Client: My target is a bacterial protein annotated as resembling molybdopterin-guanine dinucleotide biosynthesis protein A, and my binder is a nanobody.

Target sequence: MLKDIIAVQPKEGYQLYIKFEDNKQGIIDISKLISFTGIFAPLKDINYFHQVKINSELGTIYWENGADFDPDVLYAEITGETIINYQIFKTPNED

Starting nanobody: EVQLVESGGGVVQPGGSLRLSCVASRITFDREFPAWYRQTPGNQRDWLATIFLDGSKSYADSVKGRFTVSRDNAKNTVYLQMNSLRPEDTALYYCRDSYGDYWGQGTLVTVSS

Predicted complex (target, then binder):
Amino acid sequence: MLKDIIAVQPKEGYQLYIKFEDNKQGIIDISKLISFTGIFAPLKDINYFHQVKINSELGTIYWENGADFDPDVLYAEITGETIINYQIFKTPNED
Amino acid sequence: EVQLVESGGGVVQPGGSLRLSCVASRITFDREFPAWYRQTPGNQRDWLATIFLDGSKSYADSVKGRFTVSRDNAKNTVYLQMNSLRPEDTALYYCRDSYGDYWGQGTLVTVSS
């Protein structure tokens, strides 16, 4: 089930407070999820990083240059749930 | 209809103090976490401070120790106490909603001798 991000605010460094529509919330350090290369390179500039906003159509955080995240990845990181990519793509039936 | 209203800006000498207010109005964003930003001409808006519902606070390095954010729940208001002001603090100060789409109109702070 996709859960939309409904609040984002900066914290120190590359940390963001994020709240989901199901009221799950937490702090995530974006610098631990990415390398600042490619589309993420401008995010190394902390002032640019703090311009983050919510993309309401995708339900995730977004920067003006098009950088964004899969909200399920952020949800799993904040809730401590494991992302099981093979499970999602390889298991049409589950026990 | 205005969602966020900043006030308290003005002209002050270096070393002086000002207190800014941000009043959230009848807009139905659940869990209002206004954050303070500022903007100088030709630059992006810089994040300054956030106060969260649990009372925890976060600050940009450039203002830590000089600025204090606070909240008065009875008035639905967030404050920014600015001390030891410097000429580089001259800017238009905004509060921004936690969704990221709405800004107040800003309140101007000028620090000059």

Where is the site?

Consultant: It spans the target's strand residues Ile6 to Glu12, Tyr17, Lys19, Lys53 and Ile54, loop residue Val52, and helical Ile46, Asn47 and His50. Numbering is sequential along each chain, without an antibody scheme. All structures and binding effects come from computed models, not measurements. Each step mutates the parent, the best nanobody so far.

Client: What about isoleucine in place of Phe33, aspartate in place of Ser58 and serine in place of Asp101?

Consultant: A large predicted loss, with no reliable pose. In the parent, CDR1's Phe33 rests against target Ala7, Gln9 and Tyr17, and CDR2's Ser58 hydrogen-bonds to target Lys11 and Glu12. No one mutation can be blamed.

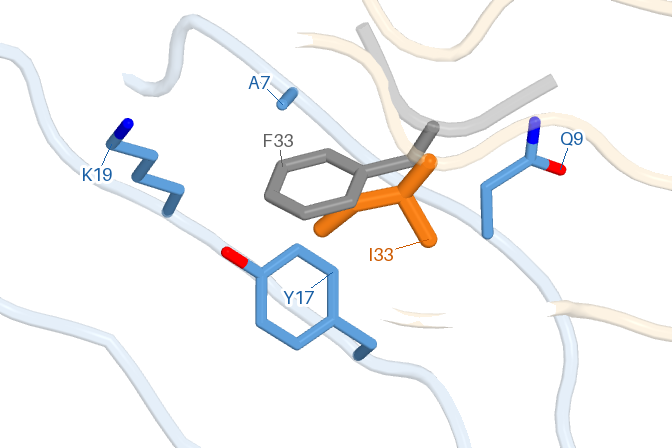
Isoleucine in place of Phe33 near target Ala7, Gln9, Tyr17 and Lys19, with the old side chain gray, the new orange and target residues blue. Dashes in these pictures mark polar contacts in a single prediction; the discussion ignores those that don't recur across predictions.

Client: And serine in place of Asp101 alone?

Consultant: Predicted affinity is essentially unchanged. This CDR3 aspartate only grazes target Ile54, and serine makes no lasting contact, so the charge seems dispensable. The parent stays.

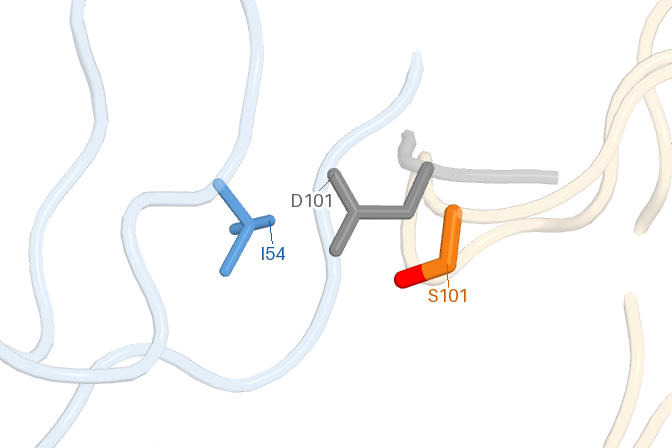
Serine in place of Asp101, with target Ile54.

Client: Glutamine in place of Asp101?

Consultant: That is predicted to destabilize the complex greatly. No dependable pose emerges, and aspartate's marginal contact doesn't explain why glutamine differs from serine.

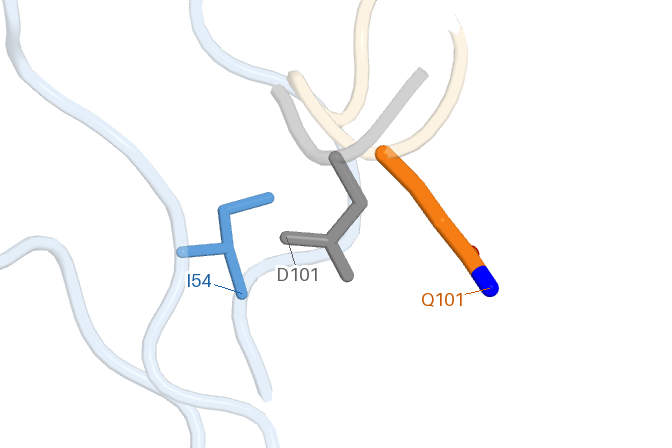
Glutamine in place of Asp101, overlaid on the parent's pose, with target Ile54.

Client: Serine in place of Arg31, glutamate in place of Ser58 and valine in place of Tyr59?

Consultant: This variant is predicted to bind more weakly, and its pose is uncertain. Binder residues 58 and 59 both hydrogen-bond to target Glu12 in the parent, so that patch may be disturbed.

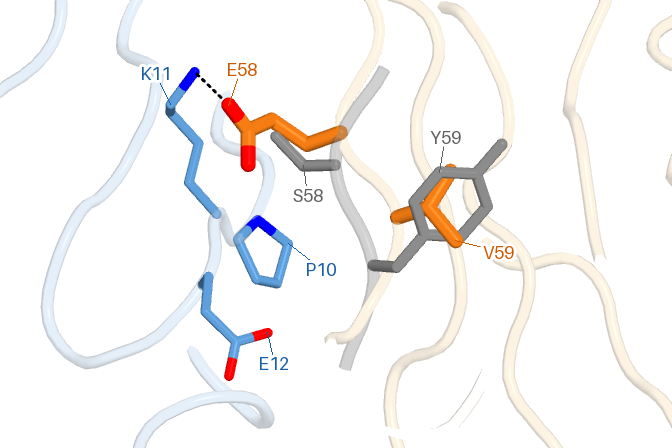
Glutamate in place of Ser58 and valine in place of Tyr59, with target Pro10, Lys11 and Glu12.

Client: Isoleucine in place of Pro34, threonine in place of Asp97 and valine in place of Tyr99?

Consultant: Predicted affinity is far lower, with no trustworthy pose. Tyr99 in CDR3 lies against target Ile6, Ile54 and Ser56, while the other two only brush target Gln9. Lost packing or altered loop shape could be responsible.

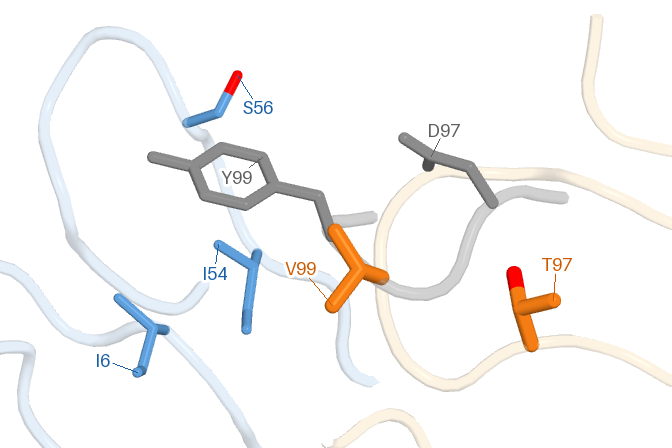
Valine in place of Tyr99 and threonine in place of Asp97, with target Ile6, Ile54 and Ser56.

Client: Phenylalanine in place of Tyr59, lysine in place of Asp97 and tryptophan in place of Asp101?

Consultant: Together they are predicted to destabilize the complex severely, leaving the pose unresolved. Tyr59 bonds through its backbone and both aspartates are peripheral, so their contacts explain little.

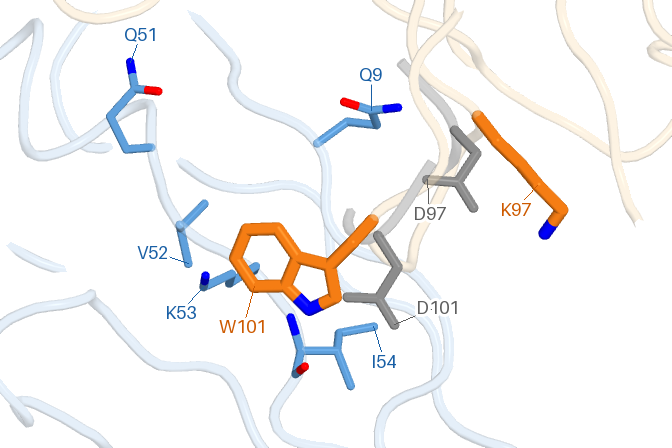
Tryptophan in place of Asp101 and lysine in place of Asp97, overlaid on the parent's pose, with target Gln9 and Gln51 to Ile54.

Client: Glutamine in place of both Arg31 and Ala35, with histidine in place of Ser58?

Consultant: The predicted loss is large, and no convincing pose appears. Bigger side chains might crowd target Gln9 at binder position 35, or target Lys11 and Glu12 at 58.

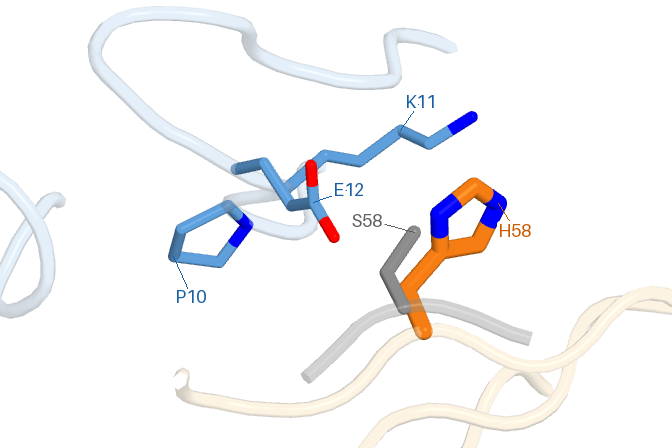
Histidine in place of Ser58, with target Pro10, Lys11 and Glu12.

Client: Threonine in place of both Lys57 and Tyr99, with aspartate in place of Ser58?

Consultant: A large predicted gain, making this the parent. Asp58 forms a salt bridge with target Lys11 and hydrogen-bonds to the backbone of target Glu12, despite that residue's like charge. Thr99 gives up some packing but keeps the backbone pairing with target Ile54, while Thr57 makes no steady contact. The salt bridge plausibly helps, though Asp58 also appears in the first step's predicted loss.

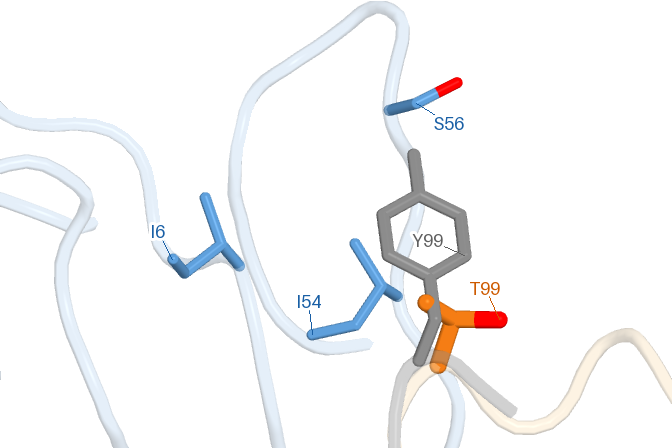
Threonine in place of Tyr99, with target Ile6, Ile54 and Ser56.

Client: Serine in place of Asp30?

Consultant: Predicted affinity is higher, so the mutation is kept. Neither CDR1 residue holds a contact, suggesting an indirect effect. Binder Glu32 gains a hydrogen bond to target Tyr17 and a salt bridge to target Lys19, while binder Phe33 loses its packing.

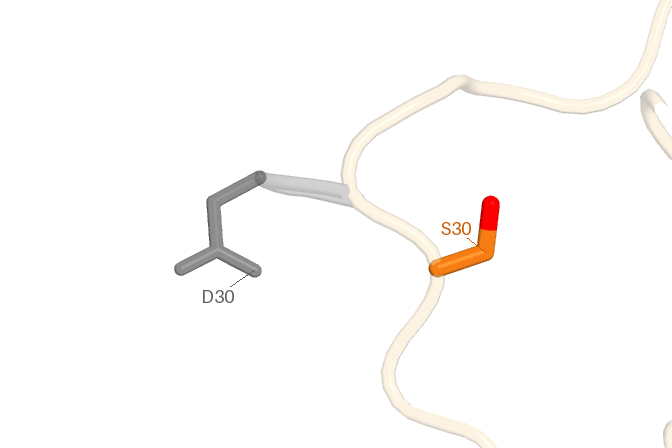
Serine in place of Asp30, with the old binder overlaid on the new pose and no target residue close enough to draw.

Client: Leucine in place of Arg96?

Consultant: It is predicted to bind far more weakly, without a credible pose. This CDR3 arginine hydrogen-bonds to target Gln9 and the backbones of target Val8 and Val52. Leucine's side chain has no donors, which probably explains the result.

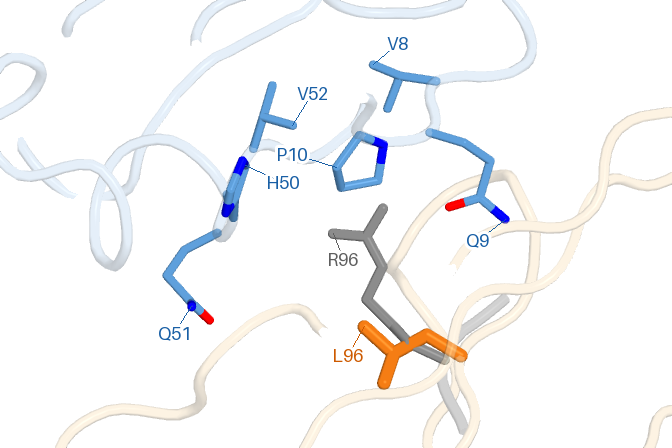
Leucine in place of Arg96, overlaid on the parent's pose, with target Val8 to Pro10 and His50 to Val52.

Client: Leucine in place of Arg31, isoleucine in place of Phe33 and serine in place of Leu53?

Consultant: These are predicted to stabilize the complex, and all carry forward. Ile33 keeps the backbone bond to target Gln9 and adds nonpolar contact with target Tyr17; binder positions 31 and 53 still have no steady partner. As the pose shifts, binder Glu32 loses its new contacts, but binder Ala35 meets target Gln9, and framework Tyr37 hydrogen-bonds to Gln9 and the target's Pro10 backbone. The credit belongs to the set.

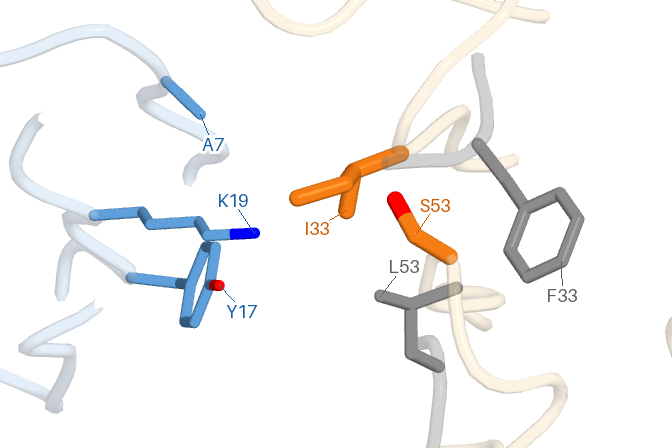
Isoleucine in place of Phe33 and serine in place of Leu53, with target Ala7, Tyr17 and Lys19.

Client: Valine in place of Ile33, lysine in place of Arg96 and phenylalanine in place of Thr99?

Consultant: Predicted affinity drops sharply. Val33 still touches target Tyr17, but Lys96 lacks arginine's bonds to the target's Val8 and Val52 backbones, suggesting that charge alone is insufficient. Phe99 trades backbone pairing with target Ile54 for contact with target Ile6, and in the shifted pose binder Tyr37 loses its bonds to Gln9 and Pro10.

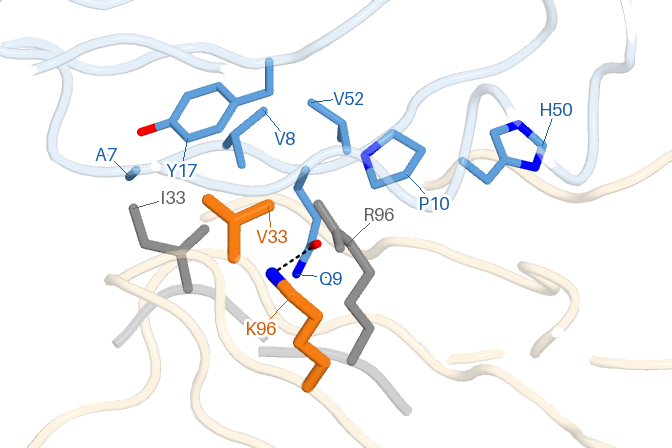
Lysine in place of Arg96 and valine in place of Ile33, with target Val8, Gln9, Tyr17 and Val52.

Client: Tyrosine in place of Phe52?

Consultant: That one hydroxyl brings a large predicted loss. The CDR2 ring still meets target Tyr17, but binder Ala35 leaves target Gln9, and binder Tyr37 swaps its Gln9 and Pro10 bonds for the target's His50 backbone. The added group may unsettle the fit.

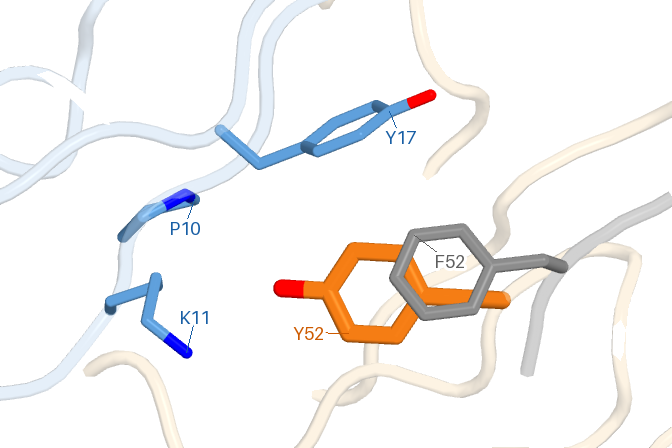
Tyrosine in place of Phe52, with target Pro10, Lys11 and Tyr17.

Client: Proline in place of Ile33?

Consultant: The variant is predicted to bind more weakly. The backbone bond to target Gln9 survives, but contact with target Tyr17 disappears, perhaps because proline's reach is shorter. Binder Arg96 also stops packing against Gln9.

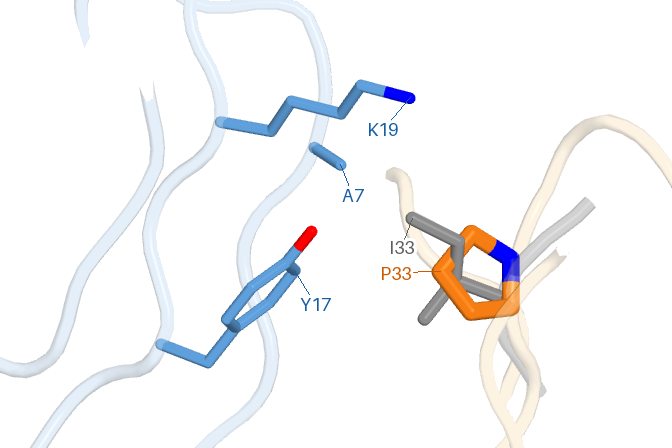
Proline in place of Ile33, with target Ala7, Tyr17 and Lys19.

Client: Isoleucine in place of Phe52, glutamate in place of Asp97 and leucine in place of Ser98?

Consultant: They are predicted to destabilize the complex heavily, and the pose is undetermined. In the parent, Asp97 and Ser98 bond through their backbones to target Gln9 and Val8. Extra bulk may not fit there, though losing the ring at binder position 52 could also matter.

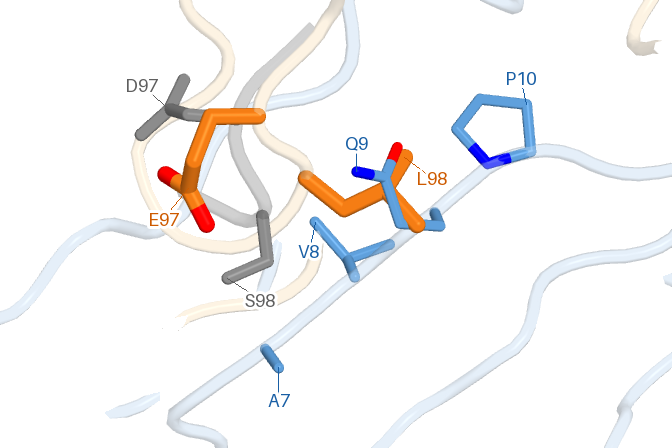
Leucine in place of Ser98 and glutamate in place of Asp97, overlaid on the parent's pose, with target Ala7 to Pro10.

Client: Glutamate in place of both Arg96 and Thr99, with tryptophan in place of Gly100?

Consultant: Predicted affinity is much lower, with no reliable pose. Glutamate cannot replace arginine's donors to the target backbone, and tryptophan may be cramped where glycine skims target Val52 and Lys53.

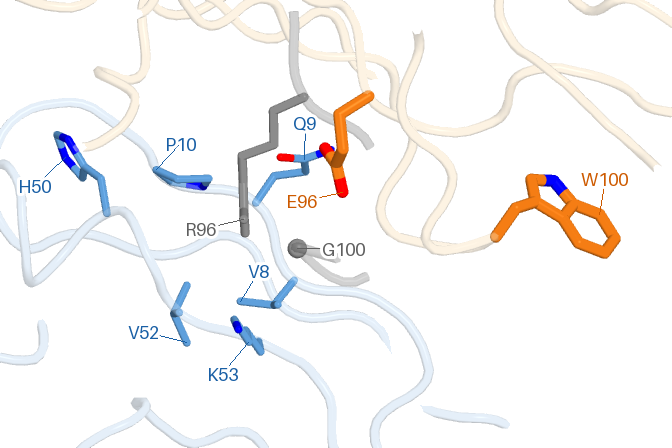
Glutamate in place of Arg96 and tryptophan in place of Gly100, with target Val8, Gln9, Val52 and Lys53.

Client: Glycine in place of Ala35, aspartate in place of Phe52 and alanine in place of Ser98?

Consultant: The predicted loss is steep. Asp52 gains a salt bridge to target Lys11 but gives up target Tyr17. The pose shifts, Gly35 hardly reaches target Gln9, and Ala98 lacks the backbone pairing with target Val8. The new ion pair apparently cannot compensate.

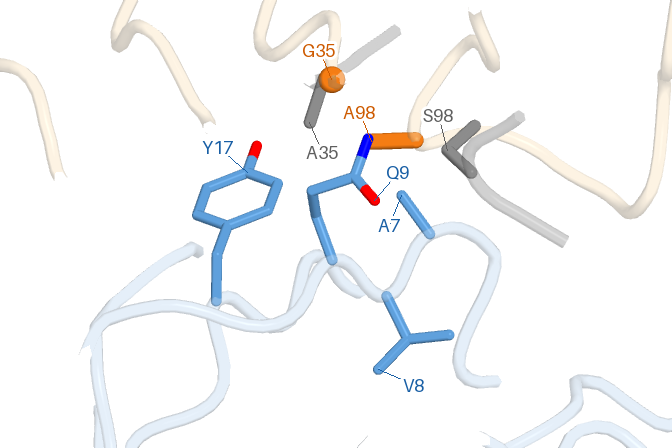
Alanine in place of Ser98 and glycine in place of Ala35, with target Ala7, Val8, Gln9 and Tyr17.

Client: Tyrosine in place of Phe52, leucine in place of Ser98 and glycine in place of Asp101?

Consultant: This is predicted to bind far more weakly, with no dependable pose. Tyr52 alone is already a large predicted loss, so the other mutations' effects are unclear.

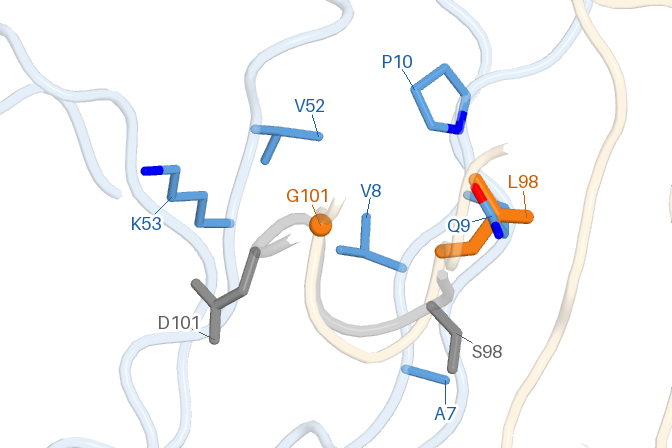
Leucine in place of Ser98 and glycine in place of Asp101, overlaid on the parent's pose, with target Ala7 to Pro10, Val52 and Lys53.

Client: Which design is best overall?

Consultant: The one carrying Ser30, Leu31, Ile33, Ser53, Thr57, Asp58 and Thr99. Its interface is confidently modelled, and its predicted affinity is far above the start's.

Final nanobody: EVQLVESGGGVVQPGGSLRLSCVASRITFSLEIPAWYRQTPGNQRDWLATIFSDGSTDYADSVKGRFTVSRDNAKNTVYLQMNSLRPEDTALYYCRDSTGDYWGQGTLVTVSS

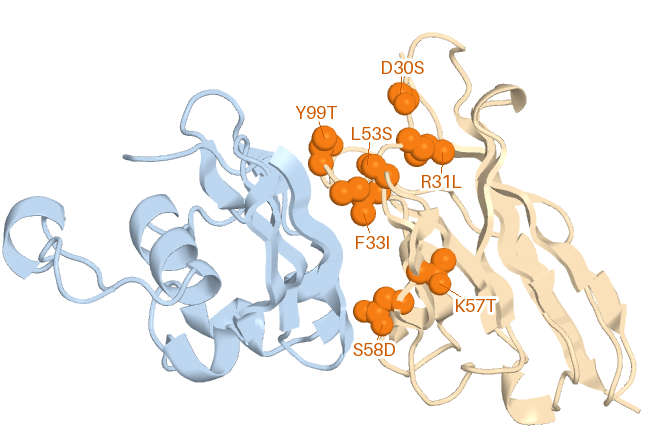
The final complex, target pale blue and binder pale orange, with side chains that differ from the start as orange spheres.

Client: What does this target want from a binder?

Consultant: The predictions favor a CDR3 that bonds to the target's backbone: arginine at 96 reaching Val8 and Val52, with small Ser98 and Thr99 pairing with Val8 and Ile54. Around target Gln9, they favor the binder's Ala35 and hydrogen-bonding Tyr37. Target Tyr17 suits nonpolar Ile33 and Phe52, and target Lys11 suits an aspartate at 58. Framework Trp47 covers target Pro10 to Glu12, and Trp103 meets target His50, though neither is varied here.

They disfavor replacing the binder's Arg96, adding a hydroxyl at 52, proline at 33 and glutamine at 101. Bulk at 98 to 100 also looks risky in the final design, but that evidence comes only from combined mutations.